# A minibinder against the methyltransferase RsmD

The target is RsmD from Bifidobacteriaceae, the enzyme that methylates N2 of guanine 966 in 16S rRNA. The site consists of a helix, a neighbouring strand and the adjoining loops. All structures and outcomes here are predicted by computation, and none has been measured.

Target sequence: MRVISGRFKGMALATPRQGTRPTTDRTKEAIFSHLDAWDVLDGARVLDLFAGTGALGIEALSRGARELVAVESSRPAAALITKTLGQLQRTKAWDADLRARVVVRRAEQFAAAGGAPFDVIFIDPPYAFDTETCDRLLADLATGGLAGERTVIMLERSARSDDPTPPAGWRITRSKDYGETAVHFIEAAGQD

Starting binder, 63 residues: MEYTEDEIIYFALKQAAQYLSRIGDSEDDEEFDAVFNALLDFLQYEAPDLIEDVYELVEFYRR

Predicted structure:
């Protein structure tokens, strides 16, 4: 897998470990074409809540995001993302103002702990993460403040999954199927 | 005797790995992950090529 576009275009990403589900290049391009059309990445603080290989978070950095927090519960996978980020930092494409780090933690625990809001949150959970659990995660992101009034959440699921139910004050602004994958964009509902 | 910066970093990594080897390493171990996250943060900036050594050293010291 390689970075598709931006300052790191063509740079290699780690090979997915056995048992991880990679986001396809087609799905990744579709997600980022949409985000680019909404101009939400430039200068953005990005959370990649199920980072895997870092494909989504690193692509966001490549396309103009300025801060990445990549959450990954697998210690070996987190180490590979961290090594990739360290290598990118040594290239001349790395802007000194970019900030990127990896956190070994379960996504649910990270969301529940809360913190300062992100501009974009990627949620690409494993198959074991059912729709009810996704709904709770969305509620925790809103309650804990990681998803703020201006946050765009991207949730990737199987196309056969039920649609998520965002918490009160949030809505699905777009849903699209890309073959076997469904992508939902979720944002705060403006005025009541 | 004078130590190079790389030797100092590797010595510090060995000490941290010895500490990690004494704590549980279940997926939810908060103490392990707090230390491991601190190592990842440090090594990402200072010595990313040493990141793979962390697990090997922890396993070595568990013996």
């Amino acid at each position: 897998m390689r970075v598709i576009s931006g300052r790191f275009k063509g740079m290699a990403l780690a090979t997915p470990r056995q048992g991880t589900r990679p986001t396809t290049d087609r799905t990744k391009e579709a997600i980022f074409s949409h985000l680019d059309a909404w101009d939400v990445l430039d200068g953005a603080r990005v959370l990649d809540l199920f980072a895997g290989t870092g494909a989504l978070g690193i692509e966001a950095l490549s396309r103009g995001a300025r801060e990445l927090v990549a959450v990954e519960s697998s210690r070996p996978a987190a180490a590979l993302i961290t090594k990739t980020l360290g290598q990118l930092q040594r290239t001349k494409a790395w802007d000194a103002d970019l900030r990127a780090r990896v956190v070994v933690r379960r996504a649910e625990q990270f969301a529940a702990a809360g913190g300062a809001p992100f501009d974009v949150i990627f949620i690409d959970p494993p198959y074991a993460f059912d729709t009810e659990t996704c709904d709770r995660l969305l509620a925790d992101l809103a309650t804990g403040g990681l998803a703020g009034e201006r946050t765009v959440i991207m949730l990737e699921r199987s196309a056969r999954s039920d649609d998520p139910t965002p918490p009160a004050g949030w809505r699905i602004t777009r849903s699209k199927d890309y073959g076997e994958t469904a992508v939902h964009f979720i944002e705060a509902a403006g005025q009541d | 005797m004078e130590y190079t910066e790389d030797e100092i970093i590797y010595f510090a990594l060995k000490q941290a790995a010895q500490y990690l080897s004494r704590i549980g390493d279940s997926e939810d171990d908060e103490e392990f992950d707090a230390v491991f996250n601190a190592l990842l943060d440090f090594l990402q900036y200072e010595a990313p090529d040493l990141i793979e050594d962390v697990y090997e050293l922890v396993e070595f010291y568990r013996r």

Residues numbered 73 and above belong to the target, and all lower numbers refer to the binder. The binder's second and third helices lie against the target helix running from Arg75 to Arg90. Binder Asn37 and Gln44 hydrogen bond to the strand backbone at Val104 and Ala100, while the loop before the second helix meets Arg75 and Arg106. Each step is made on the best design so far, called the parent, and compared with it.

## The face of the target helix

Step 1 combines F36W, I51V and Y55L. Binder Phe36 rests against target Arg75 and Val104, Ile51 against Ala79, Thr82 and Lys83, and Tyr55 against Arg75 and Pro76. Predicted binding is improved, and all three substitutions carry forward. Trp36 keeps both neighbours and adds a hydrogen bond to the Arg75 backbone. Val51 covers Ala79 and Lys83, and Leu55 covers Pro76 and Ala79. The indole NH offers a donor that phenylalanine lacks, and smaller side chains may seat the third helix better, but these contributions cannot be separated.

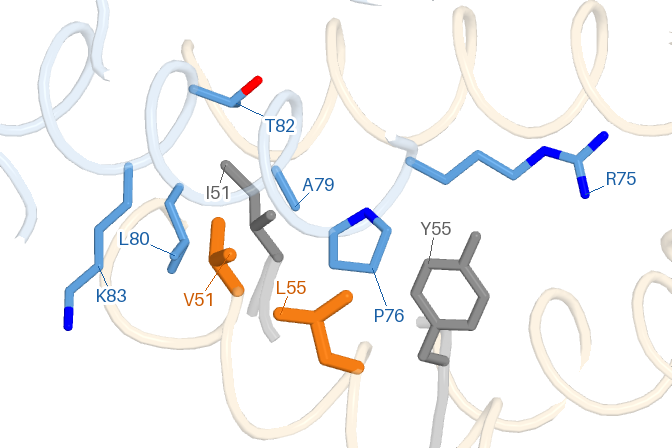
I51V and Y55L near target Arg75, Pro76, Ala79 and Lys83, with old side chains in gray, new ones in orange and target residues in blue. Here and below, any dashes link polar atoms that lie close in one sampled model; the description keeps to bonds found in a majority of the models.

Step 2 tries W36Y and V51M at two of those positions, along with Q44L. Binder Gln44 lies on Thr82 and Leu85 and hydrogen bonds to Gln89 and the Ala100 backbone. The variant comes out behind in the prediction. Tyr36 reproduces the contacts of tryptophan, while Met51 trades Ala79 for Thr82. Leu44 touches Leu85 and Gln89, bonding to the latter through its backbone, but has no amide to offer Ala100. That loss is a plausible cost, although binder Tyr45 picks up a bond to Ala100. Binder Leu40 also slips off Ala78 and Ala79.

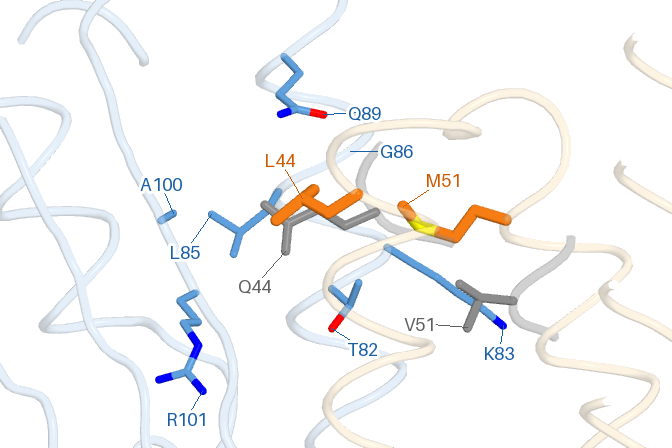
Q44L and V51M with target Thr82, Lys83, Leu85, Gln89 and Ala100.

Step 3 pairs A47G with V51L. Ala47, in the turn between the binder's second and third helices, grazes Arg90, and Val51 sits on Ala79 and Lys83. Predicted binding is greatly reduced, and the binder can no longer be placed reliably. Glycine may loosen the turn, or leucine may fit poorly against the target helix.

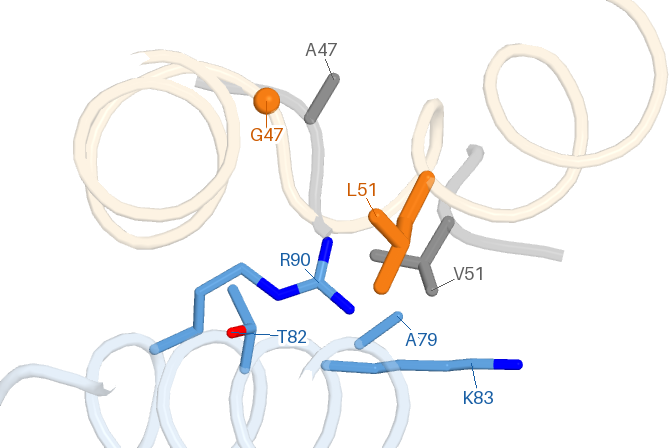
V51L and A47G with target Ala79, Thr82, Lys83 and Arg90.

Step 4 makes L43A and E46P in the second helix, where Leu43 only brushes Thr82 and Glu46 only brushes Arg90. This design is far inferior by the score, with no dependable bound arrangement. Such light contacts do not explain the drop. The cause may lie within the binder, since proline disrupts helical hydrogen bonding and alanine removes hydrophobic bulk.

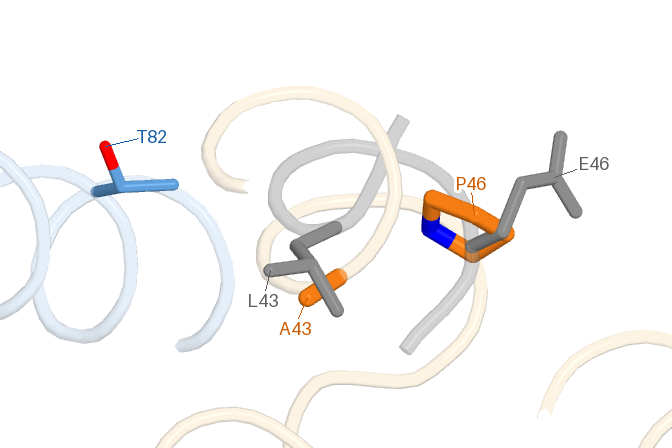
E46P and L43A near target Thr82, with the variant superimposed on the parent's pose.

## The rim and the seam between helix and strand

Step 5 introduces D28E and Y45H. Binder Asp28 forms a salt bridge with Arg106, and Tyr45 leans on Gln89. Predicted binding is essentially unchanged, so the parent stays. Glu28 preserves the bridge and also lies along Arg106, whereas His45 scarcely reaches Gln89. Either length of acid appears able to serve this arginine.

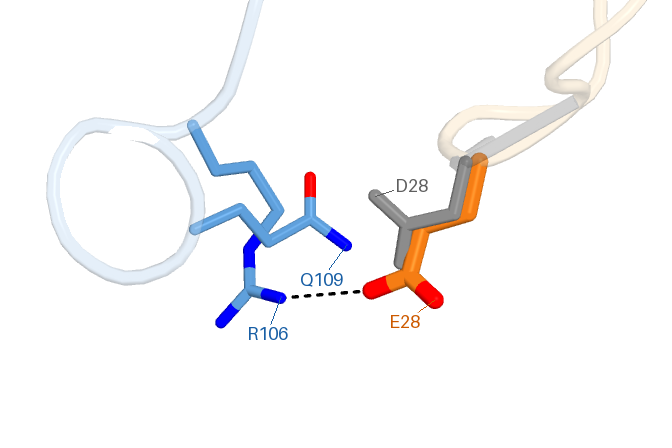
D28E beside target Arg106 and Gln109.

Step 6 joins E27V to Q44F. Glu27 has only marginal contact with Arg106, while Gln44 links Gln89 on the target helix to Ala100 on the strand. The modelled interaction gets weaker. Val27 makes no lasting contact, and Phe44 lies against Leu85, Gly86 and Gln89 without either hydrogen bond. New contacts elsewhere, including a salt bridge from binder Asp29 to Arg75, do not make up the difference. As with leucine, a nonpolar side chain seems a poor replacement for the amide.

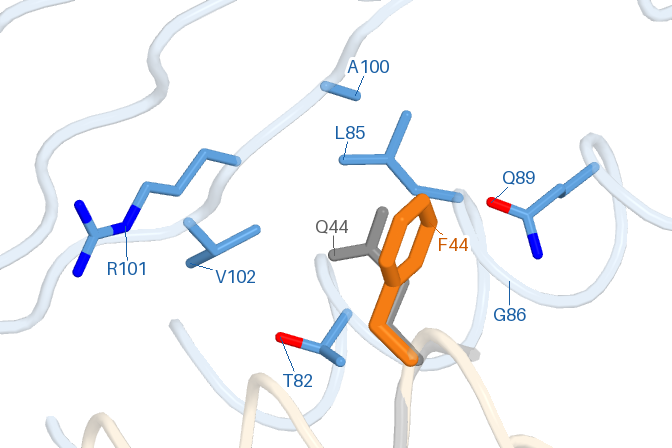
Q44F among target Thr82, Leu85, Gly86, Gln89 and Ala100.

Step 7 combines L40Y, Y45L and L55F. Leu40 nestles against Ala78, Ala79 and Thr82, Tyr45 meets Gln89, and Leu55 covers Pro76 and Ala79. The variant falls far behind in the prediction and has no trustworthy placement. Small target side chains let helices approach closely, so an aromatic ring at position 40 or 55 may hold them apart.

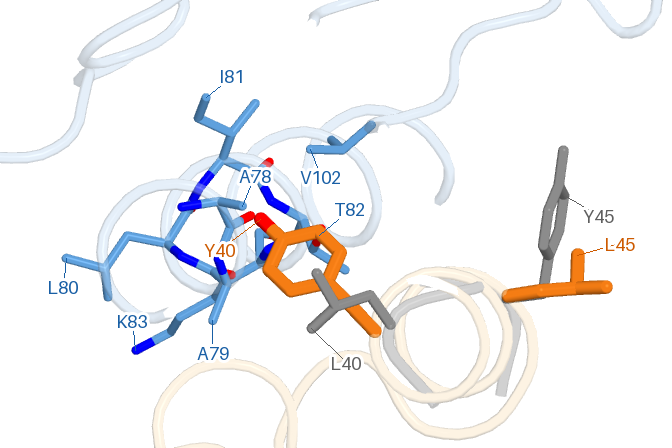
L40Y and Y45L superimposed on the parent's pose, with target Ala78, Ala79, Thr82 and Val102.

Step 8 shortens two side chains through Q44T and E46D. Gln44 bonds to Gln89 and Ala100, and Glu46 lightly touches Arg90. Predicted binding drops sharply, leaving the complex uncertain. Threonine is polar but probably too short to span helix and strand. Both new residues also favor helices less than those they replace.

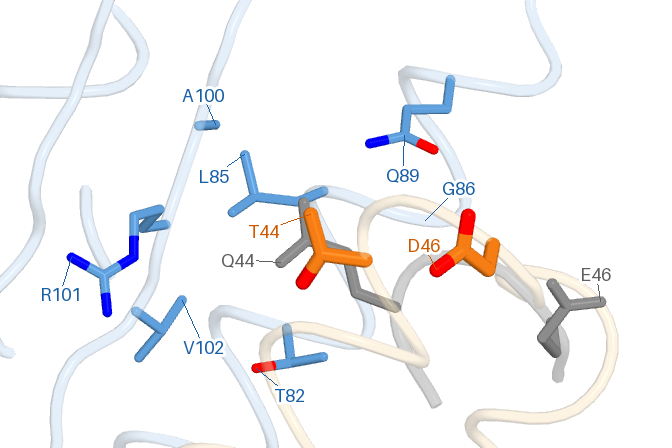
Q44T and E46D with target Thr82, Leu85, Gln89 and Ala100.

Step 9 makes F32L, L40P and A47T. Phe32 lies on Arg75, Leu40 occupies the patch formed by Ala78, Ala79 and Thr82, and Ala47 skims Arg90. By the score the result is much inferior, and no convincing binding mode emerges. Proline in the middle of the second helix is the likeliest cause, though it is not tested alone.

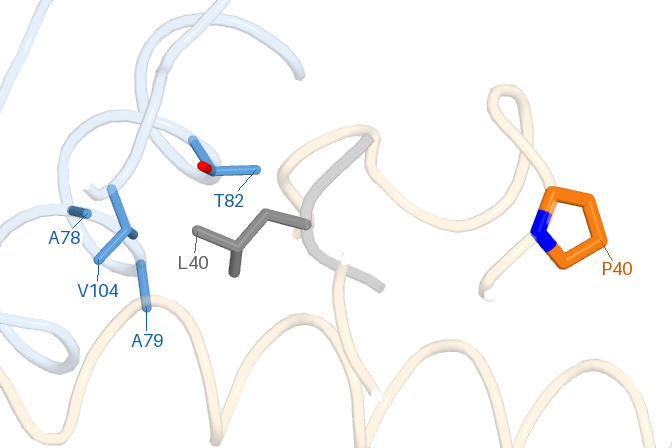
L40P superimposed on the parent's pose, with target Ala78, Ala79, Thr82 and Val104.

## Around target Arg75

Step 10 pairs A12R with F32Y. Ala12, in the first helix, has no stable contact with the target, and Phe32 rests on Arg75. The modelled interaction gets stronger, and this design becomes the parent. Tyr32 stays on Arg75, Arg12 finds no steady partner on the target, and Trp36 loses its hydrogen bond to the Arg75 backbone. The contacts do not explain the gain, but they suggest that this bond is dispensable.

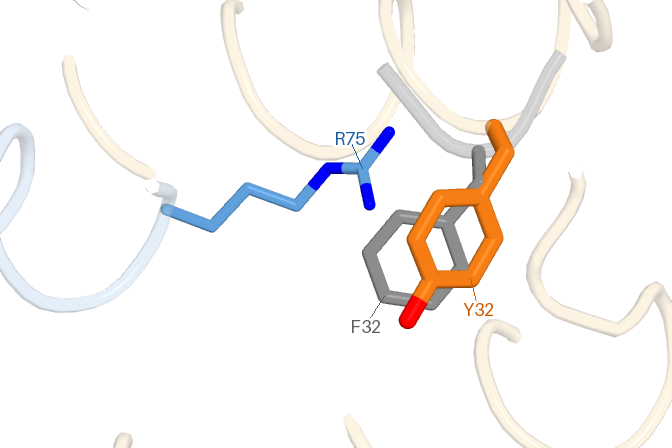
F32Y beside target Arg75.

Step 11 tries W36Y with D49Y. Trp36 lies against Arg75, and Asp49, early in the third helix, just reaches Gln87. Predicted binding is greatly reduced, with no reliable structure to inspect. Tyr36 still allows a defined complex in step 2, so suspicion falls on D49Y or the combination. An acid near the start of a helix often stabilizes it, and that may matter here.

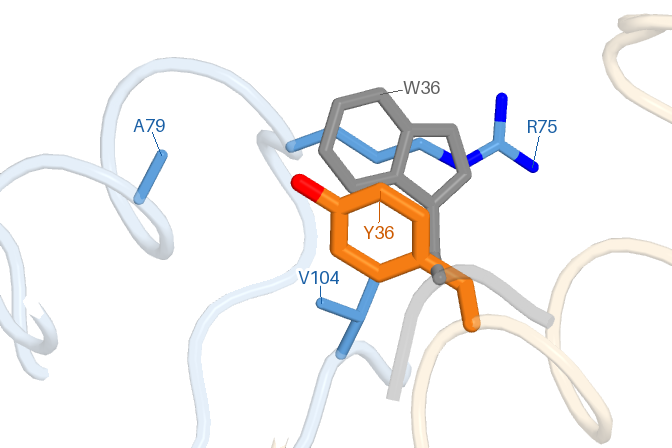
W36Y with target Arg75, Ala79 and Val104.

Step 12 introduces D33N and V54F. Asp33 forms a salt bridge with Arg75, while Val54 has no persistent target contact. The variant comes out ahead in the prediction, and both substitutions pass into the parent. Asn33 replaces the bridge with a hydrogen bond to Arg75, so a charge appears unnecessary at this position. Phe54 remains off the interface and might improve the binder's own packing. Either change could account for the gain.

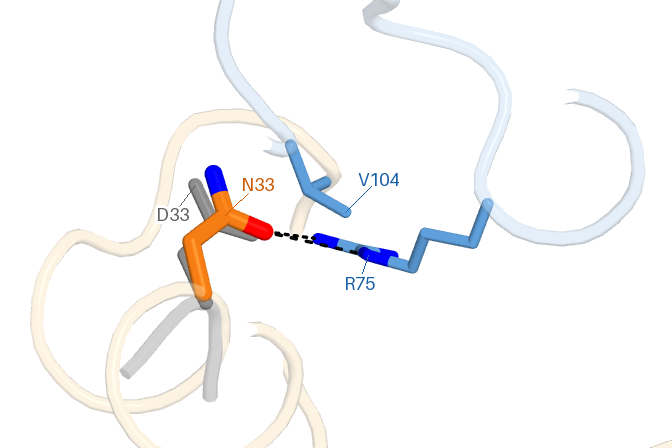
D33N with target Arg75 and Val104.

Step 13 combines S26D, W36F and E46N. The backbones of Ser26 and Glu46 hydrogen bond to Arg75 and Arg90 respectively, and Trp36 presses against Arg75. The modelled interaction gets much weaker, and the binder's position is unresolved. The smaller ring at position 36 may contribute, as may a disturbed loop at position 26.

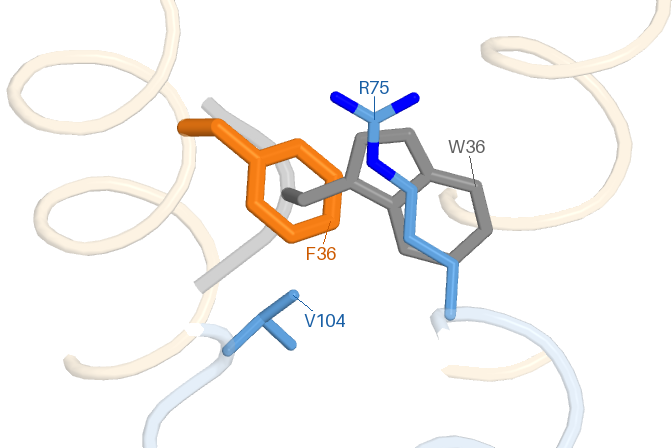
W36F with target Arg75 and Val104.

## The binder's loop and third helix

Step 14 makes E27P and E46N. Glu27 sits at the fringe of Ser73, Arg75 and Arg106, and Glu46 has its backbone bond to Arg90. The prediction is about level with the parent, which is retained. Pro27 grazes Arg75 and Asn46 grazes Arg90. The loop seems to accept proline here. Tolerance of Asn46 also points to S26D or W36F as the likelier trouble in step 13.

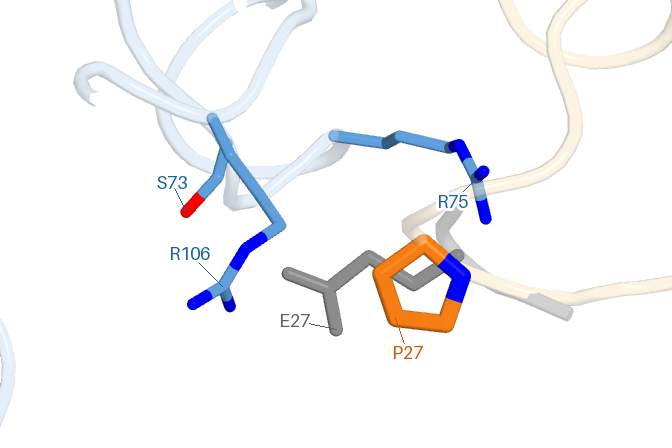
E27P near target Ser73, Arg75 and Arg106.

Step 15 pairs E27D, at the same lightly engaged loop position, with L55V, where leucine covers Pro76 and Ala79. Predicted binding is about the same, and neither substitution is kept. Asp27 gains a salt bridge to Arg75, while Val55 retains only slight contact with Ala79. The gain and loss may cancel, or both may be small.

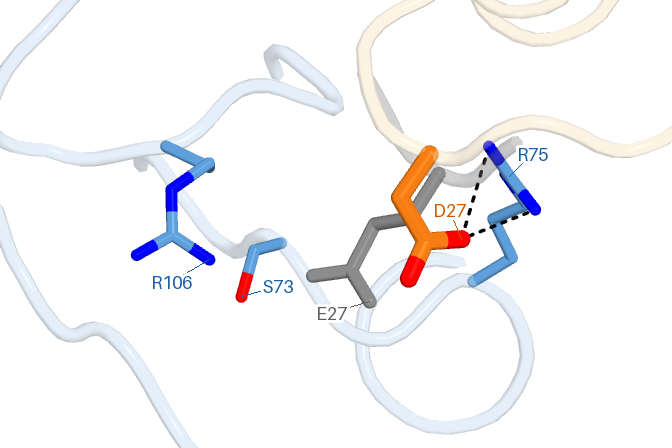
E27D near target Ser73, Arg75 and Arg106.

Step 16 brings together W36F and V51L. In the parent, Trp36 contacts Arg75, and Val51 contacts Ala79 and Lys83. The design is far inferior by the score. Phe36 touches Arg75 and Val104, and Leu51 moves from Ala79 to Thr82, as methionine does. Binder Leu55 loses Pro76, and Glu46 loses its bond to Arg90. A longer side chain at position 51 may displace the third helix, although losing the indole could matter as much.

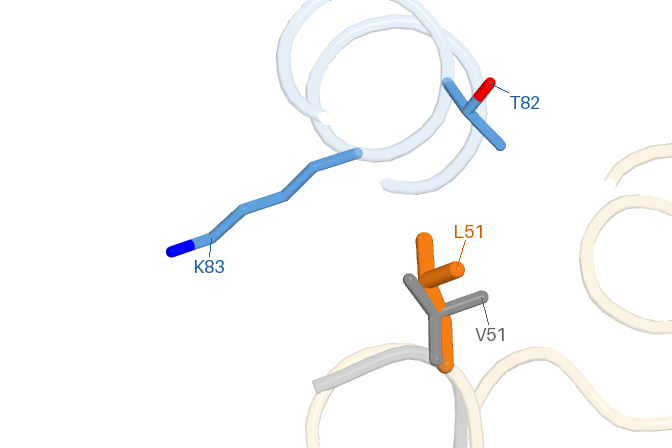
V51L with target Thr82 and Lys83, the parent superimposed on the variant's pose.

Step 17 tries E46Q and L55E. Glu46 bonds to Arg90 through its backbone, and Leu55 lies over Pro76 and Ala79. The variant lands well behind in the prediction, by a large margin. Gln46 has no steady contact, Glu55 keeps only Ala79, and binder Ser26 loses its bond to Arg75. Since an amide at position 46 is tolerated in step 14, the likelier cost is a carboxylate on a nonpolar patch.

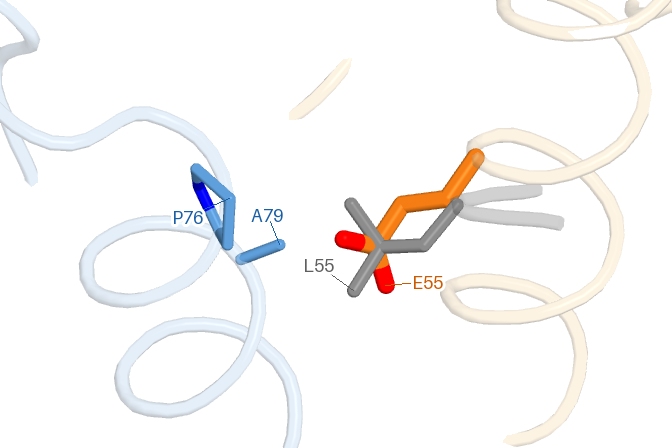
L55E with target Pro76 and Ala79.

Step 18 combines E27D with Y32Q. Glu27 loosely borders Ser73, Arg75 and Arg106, and Tyr32 rests on Arg75. Predicted binding is roughly unchanged, and the parent stands. Gln32 also lies along Arg75, suggesting that a ring is not essential, and binder Asn33 gains contact with Val104. Asp27 has no stable partner this time, which casts doubt on its salt bridge in step 15.

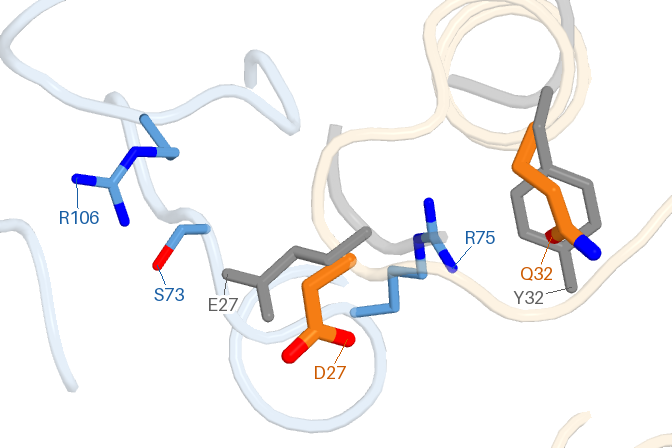
E27D and Y32Q with target Ser73, Arg75 and Arg106.

## The whole interface

The best design comes from step 12 and carries A12R, F32Y, D33N, F36W, I51V, V54F and Y55L. It is far superior to the starting binder by the score, and its interface is predicted with confidence.

Final sequence: MEYTEDEIIYFRLKQAAQYLSRIGDSEDDEEYNAVWNALLDFLQYEAPDLVEDFLELVEFYRR

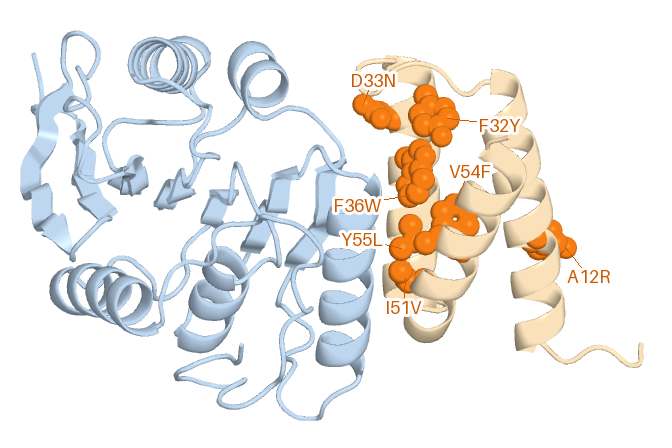
The final complex, with the target in pale blue, the binder in pale orange and side chains that differ from the start as orange spheres.

Along the target helix, the predictions favor aliphatic side chains of modest size: binder Leu40 on Ala78, Ala79 and Thr82, Val51 on Ala79 and Lys83, and Leu55 on Pro76 and Ala79. Between helix and strand they favor the long amide of Gln44, as every variant replacing it falls behind. At target Arg75 they favor Trp36, supported by Tyr32, Asn33 and the Ser26 backbone, with glutamine also tolerated at position 32. An acid at position 28 pairs with Arg106. Binder Asn37 on the strand, Pro48 against the helix and Glu52 bridging to Lys83 complete the main contacts, but none of these three is varied.

Position 27 appears the most forgiving. The predictions argue against proline in the second helix, leucine or methionine at 51, a smaller ring at 36, aromatics at 40 or 55, and an acid at 55. Every step changes more than one residue, so each of these preferences is an inference from combined substitutions.